# A helical minibinder against a HicB-like antitoxin

The target is a Leptotrichiaceae protein containing a HicB-like antitoxin domain.

Target sequence: MILIYPAIFFEEEVGGYSVFFPGFPCATQGENINDAFYMATEFLGIQLNDYYEEHKEFPTPLDINKIDVEEFMKKELNSTDEEIKNAKYFKTLVPIDYYRFLKLSDKKIIRKNVSIPRWLNKIGKRNNINFSKVLKEALMKELGIDDIDENYIM

The site spans strands bearing F10, F20 and A27 to Q29, a helix bearing F43, I46 and several acidic residues, and a patch around L77 and E83.

Starting binder, 71 residues: GIIDELEDKLDRAIQYYDKYSVQAEKAAKKYVETGEEIAKISTEILLSIVNSLYELILKTIDQIEEEVAKQ

The two are predicted to dock like this:
Amino acid sequence: MILIYPAIFFEEEVGGYSVFFPGFPCATQGENINDAFYMATEFLGIQLNDYYEEHKEFPTPLDINKIDVEEFMKKELNSTDEEIKNAKYFKTLVPIDYYRFLKLSDKKIIRKNVSIPRWLNKIGKRNNINFSKVLKEALMKELGIDDIDENYIM
Amino acid sequence: GIIDELEDKLDRAIQYYDKYSVQAEKAAKKYVETGEEIAKISTEILLSIVNSLYELILKTIDQIEEEVAKQ
């Protein structure tokens, strides 16, 4: 089931984007356009999950053609007229495959038996390393954009 | 049973807390670098969600402890 919600992407001076979903208390950011879309889809899925878990109907998407970005900036972002004039932004539609997101939602933390060198385990324990967190981050890095799969988990 | 359901709820809340915390940190760094109001408000929204998830985590832990005590 595909759900589609409008979002506003604001370009940032340091590069990347700030992303807002009008009608949701939801914001995120990305370091570049691809990262920003990835984070927008992930955070949209997380926000929709609250409705799903509470057995509520999903919010009706706003009409993208009726979103007034300058009014949004004045009202929600406290922007001055000069900031609005100089802002670089666009509106777009962010799709999510919500049933795929739900299929990944059986994300129980699984206990995995792994073998590591005994000396590494001793040093790791002495330094209070969270082995599960380090393993997760290392696997995500090795696999590339697997943040997408994790972001679809409920 | 009910304990398993509460543990699943706790796991999701912790995962979401971590994800929102990372994004809040990144947005805050952009605000420190730029002074832009957009980055400030993005940070504030993200931190508000982080706080709500923190409270949910604590509440869910208490609920699990109550259910365990019944067994």

All structures and binding effects here are computed, not measured. Each mutant carries binder substitutions and is compared with the working design, the best so far, which stays in place unless a mutant improves on it.

## The first helix

Does Q23I + E36R weaken or strengthen the predicted association? It weakens it. Binder Q23 hydrogen-bonds to target T28 and the Q29 backbone, which isoleucine's side chain cannot do. E36R removes a negative charge near target E13, but the mutant cannot be placed reliably, and the two effects remain unseparated.

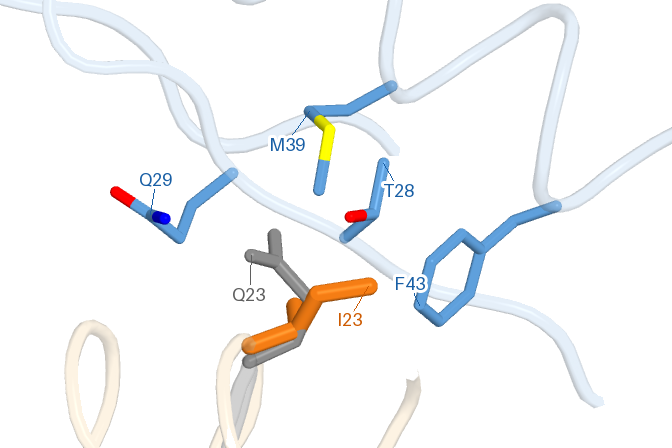
Q23I overlaid on the earlier pose near target T28, Q29 and F43, with the old side chain gray, the new orange and target residues blue. These views use one predicted model apiece and draw its polar contacts as dashes; the description keeps to bonds found in a majority of the models.

Is predicted binding lower or higher after Y16M? Lower. Binder Y16 rests against target I46 and N49 and hydrogen-bonds to N49. The mutant's pose is uncertain, but methionine probably gives up a polar contact without supplying another.

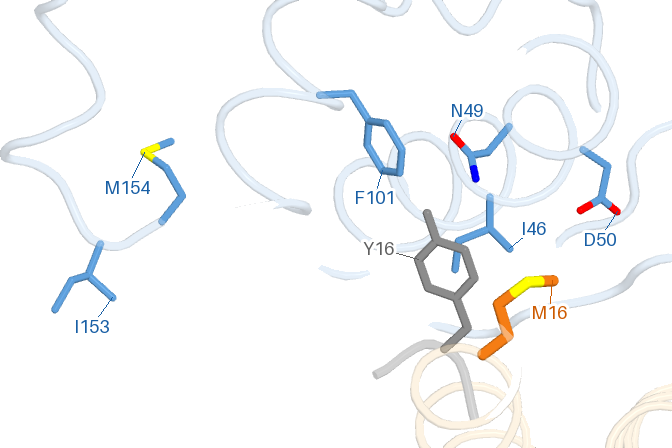
Y16M near target I46, N49 and D50.

Is Q23M + K26R cause for worry? Yes, binding is predicted to worsen. Binder K26 leans on target Q29, whose backbone Q23 engages. No dependable pose emerges; losing glutamine's hydrogen bonds is a plausible cause, though arginine may contribute.

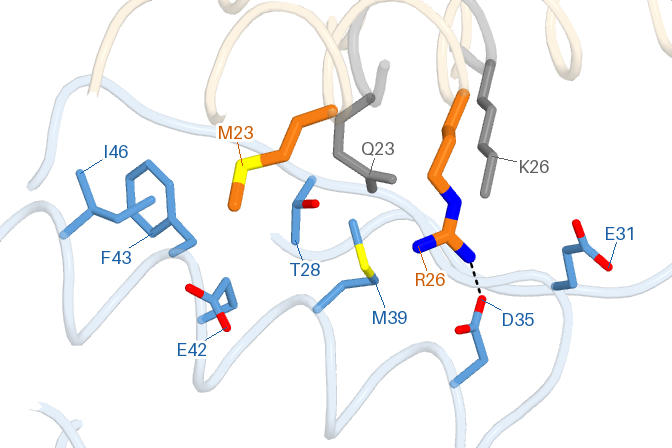
Q23M + K26R near target T28, E31, M39 and F43.

Does A27E loosen or tighten the modelled association? It loosens it. Binder A27 only grazes target Q29. Glutamate may be too large or too costly to bury there, although the modelling settles on no clear arrangement.

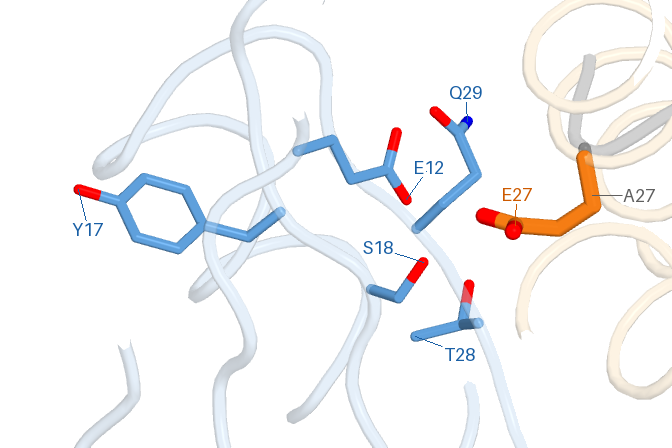
Binder A27E overlaid on the earlier pose near target E12, S18 and Q29.

## The target's strands and the binder's loop

Is computed affinity lower or higher after S42L + I49N? Much higher, and this becomes the working design. Where binder S42 hardly reaches the strands, leucine nestles against target F20, A27, T28 and Q29, apparently filling empty space. Binder N49 turns isoleucine's glancing contacts into hydrogen bonds with target Q47 and the P25 backbone. Either substitution could be responsible.

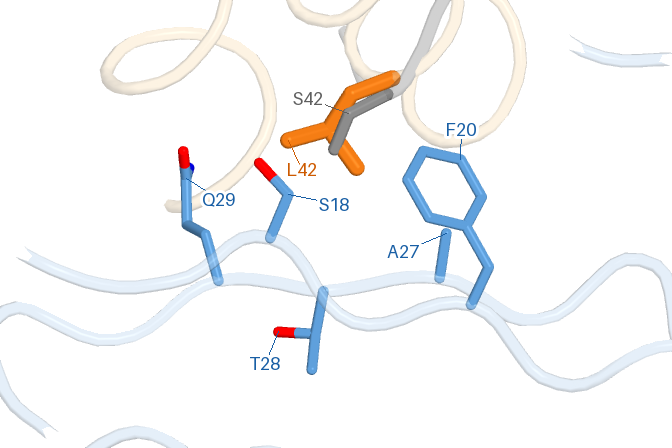
S42L near target F20, A27, T28 and Q29.

Should we fear for binding with E36T + L42S? Yes, it is predicted to fall sharply. Threonine removes the like charge beside target E13, while serine trades leucine's broad packing for a hydrogen bond to target Q29. The lost packing is the likelier culprit.

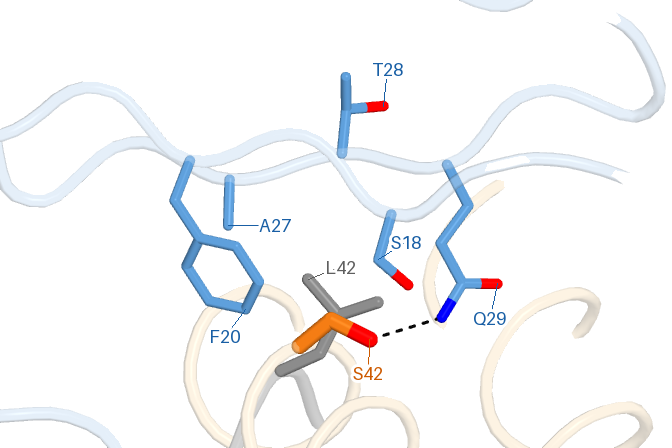
L42S near target S18, F20 and Q29.

Does E36L + I38L weaken or strengthen the predicted association? It weakens it greatly. Binder I38 sits against target F10, F20 and L77, and E36 lies near target E13. Leucine may fit the hydrophobic patch poorly or be unsuited to the loop; without a trustworthy pose, contacts cannot decide.

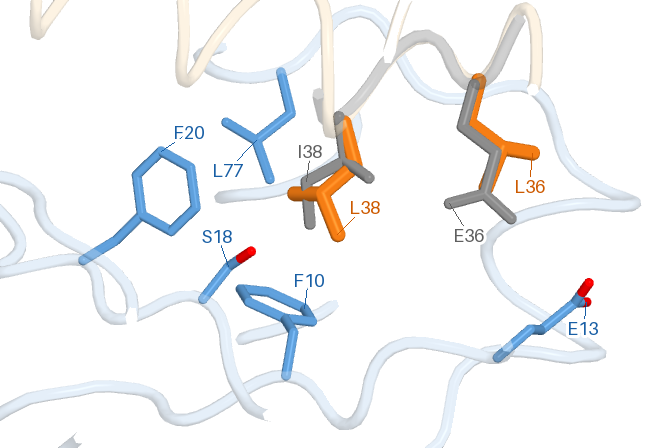
E36L + I38L near target F10, E13, F20 and L77.

Is predicted binding lower or higher after E36T alone? Higher, so T36 is carried forward. Threonine merely brushes target E83, suggesting that relief of repulsion from target E13 matters more than new contact. This mutant differs from E36T + L42S only at binder position 42, which isolates leucine's large advantage over serine.

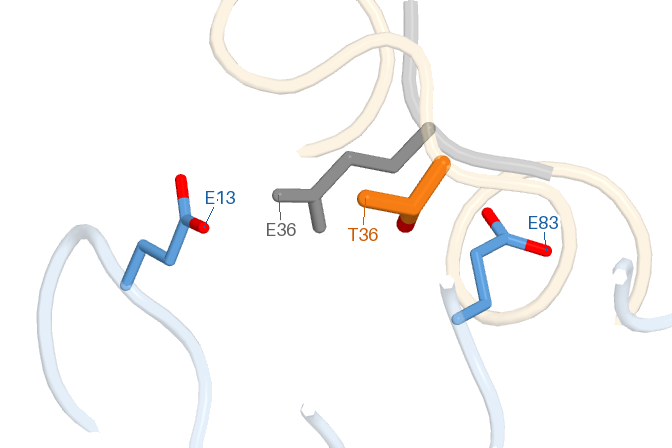
E36T near target E13 and E83.

## The second helix

Might E37G + L42F damage binding? Yes, the predicted loss is large. Glycine keeps the backbone hydrogen bond to target E83 but gives up packing against N78 and E83. Phenylalanine still meets target S18 and F20, yet loses A27, T28 and Q29, perhaps because a flat ring cannot follow the surface as leucine does.

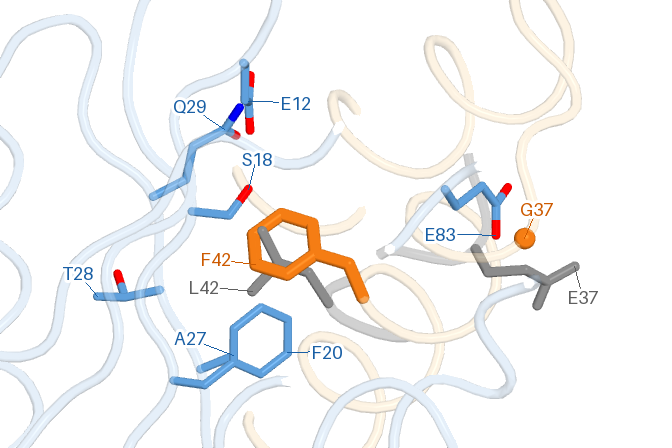
E37G + L42F near target S18, F20, Q29 and E83.

Does I38A + L46H loosen or tighten the modelled association? It loosens it greatly. Alanine surrenders isoleucine's packing against target F10 and F20. Histidine, replacing a lightly touching leucine, presses on target T28 and hydrogen-bonds to Q29, while binder Q23 and K30 lose side-chain bonds to Q29. Both lost packing and competition could hurt.

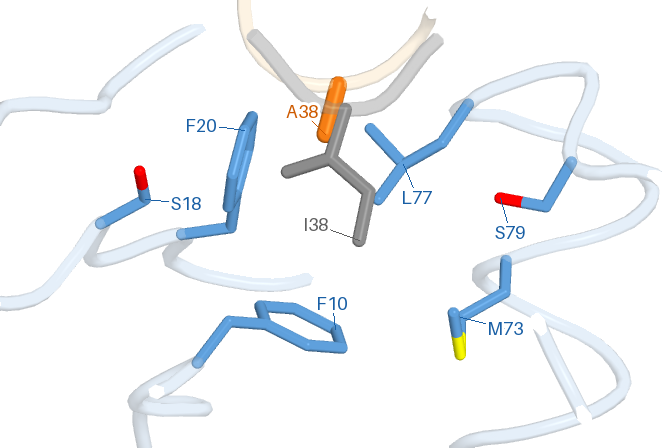
I38A near target F10, F20, M73 and L77.

Is computed affinity lower or higher after I38W + L46Y? Much lower. Tryptophan keeps target F10 and reaches E12, M73 and L77, but leaves F20. Tyrosine hydrogen-bonds to target T28 and the Q29 backbone, while binder Q23 loses those same partners. The new contacts seem to displace more valuable ones.

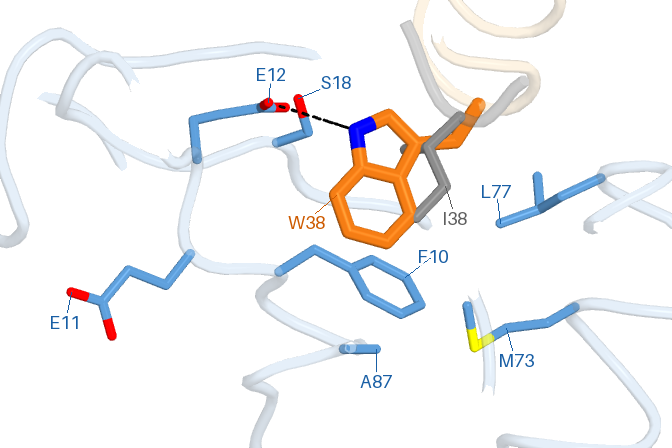
I38W near target F10, E12, M73 and L77.

## The edges of the site

Is V32I + I41N a threat to binding? No, predicted binding is essentially unchanged. Neither valine nor isoleucine at binder position 32 makes lasting contact with the target. Asparagine preserves isoleucine's contact with target L77 and adds a hydrogen bond to its backbone, without evident benefit. Neither substitution is kept.

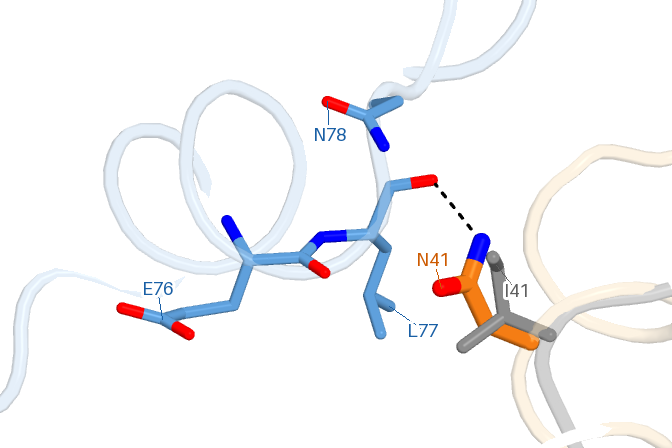
I41N near target E76, L77 and N78.

Does Y16K + E37S weaken or strengthen the predicted association? It strengthens it, and both substitutions join the working design. Lysine gives up tyrosine's contacts with target N49 but still lies against I46 and forms a salt bridge with D50. Serine retains the backbone bond to target E83 and adds side-chain hydrogen bonds to S79 and E83. Both plausibly suit their acidic surroundings, and their shares are unknown.

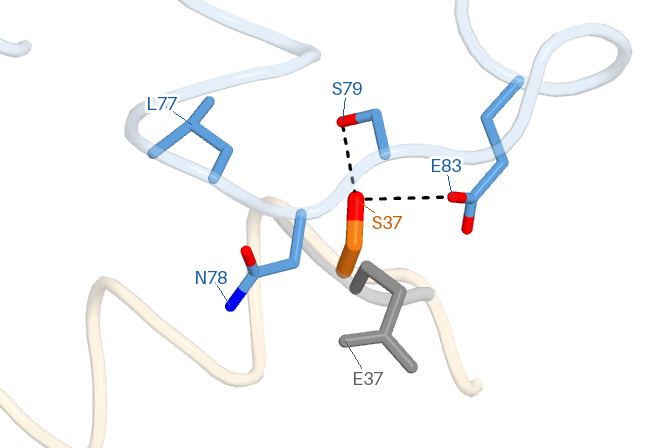
E37S near target N78, S79 and E83.

## Around target Q29 and its flanks

Is modelled binding lower or higher after Q23L + L46F? Lower. Leucine keeps glutamine's packing against target M39 and F43 but loses its hydrogen bonds to T28 and Q29. Phenylalanine covers target A27, T28 and Q29 more fully than binder L46 does, which apparently fails to compensate.

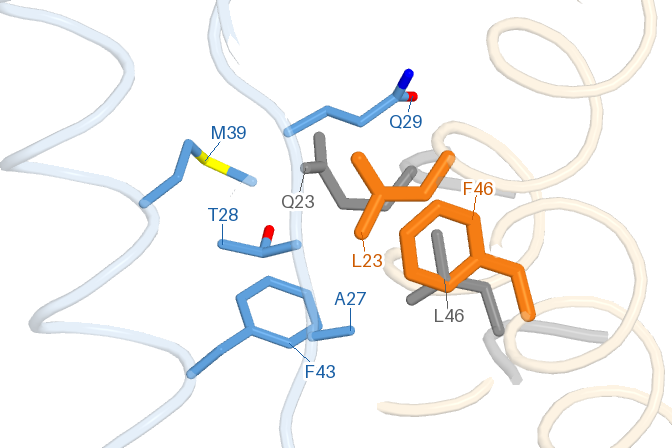
Q23L + L46F near target T28, Q29, M39 and F43.

Should K16S + S37H concern us? Yes, binding is expected to worsen. Serine loses lysine's salt bridge to target D50 and scarcely reaches I46. Histidine lies against target N78, S79 and E83 and still bonds to E83, but drops the S79 hydrogen bond. Either loss could explain the decline.

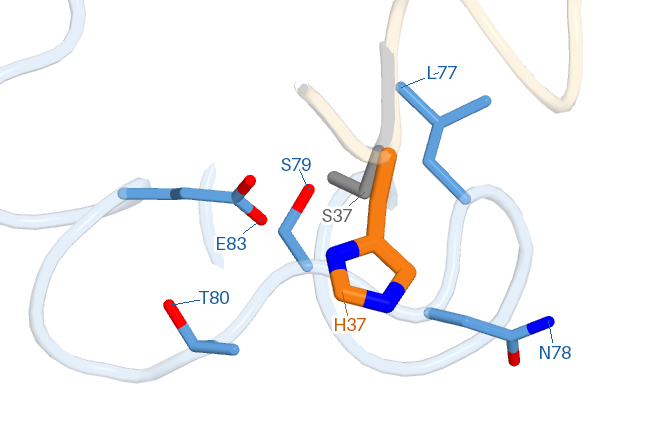
S37H near target N78, S79 and E83.

Does L46Y alone weaken or strengthen the predicted association? It weakens it greatly. Leucine only skims target A27 and F43; tyrosine packs against both and hydrogen-bonds to T28 and the A27 and Q29 backbones. Meanwhile, the side chain of binder Q23 loses its bonds to target T28 and the Q29 backbone. As with I38W + L46Y, tyrosine appears to take over glutamine's partners.

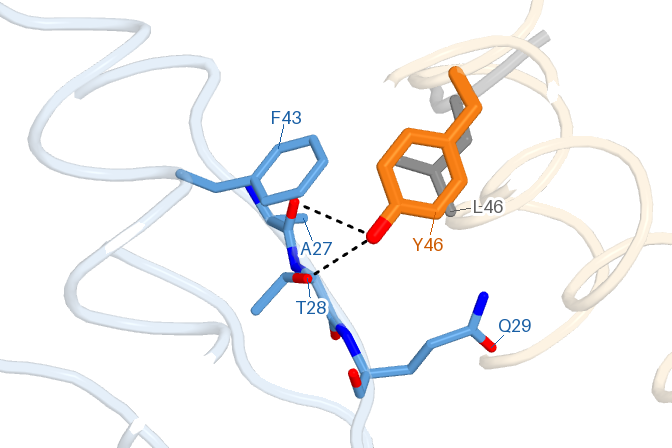
L46Y near target A27, T28, Q29 and F43.

## The whole interface

The best design carries Y16K + E36T + E37S + S42L + I49N. Its interface is modelled with confidence, and it is predicted to bind far better than the start.

Final sequence: GIIDELEDKLDRAIQKYDKYSVQAEKAAKKYVETGTSIAKILTEILLSNVNSLYELILKTIDQIEEEVAKQ

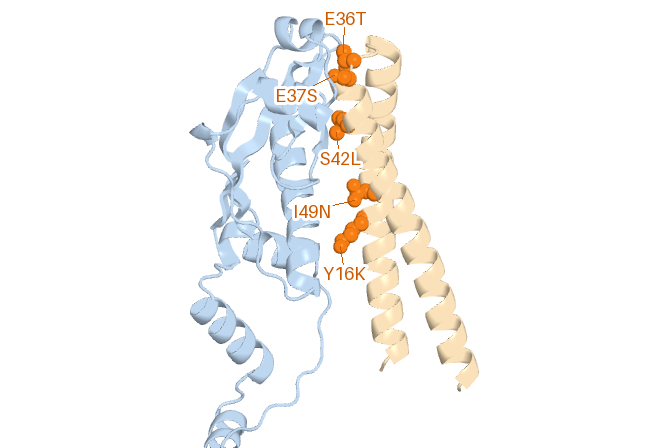
The final complex, with the target pale blue, the binder pale orange and side chains that differ from the start as orange spheres.

The predictions favor aliphatic side chains over the target's strands: binder L42 against target F20 and A27 to Q29, and I38 against F10 and F20. The evidence is firmer for L42, since I38 never changes alone. They also favor binder Q23, likewise changed only in pairs, with its hydrogen bonds to target T28 and Q29 intact.

At the acidic edges, they favor a neutral threonine at binder position 36 and, as a pair, lysine at 16 facing target D50 and serine at 37 facing S79 and E83. They argue against methionine at binder position 16, glutamate at 27, serine at 42 and rings at 46, especially tyrosine, whose extra contacts seem to come at the expense of Q23.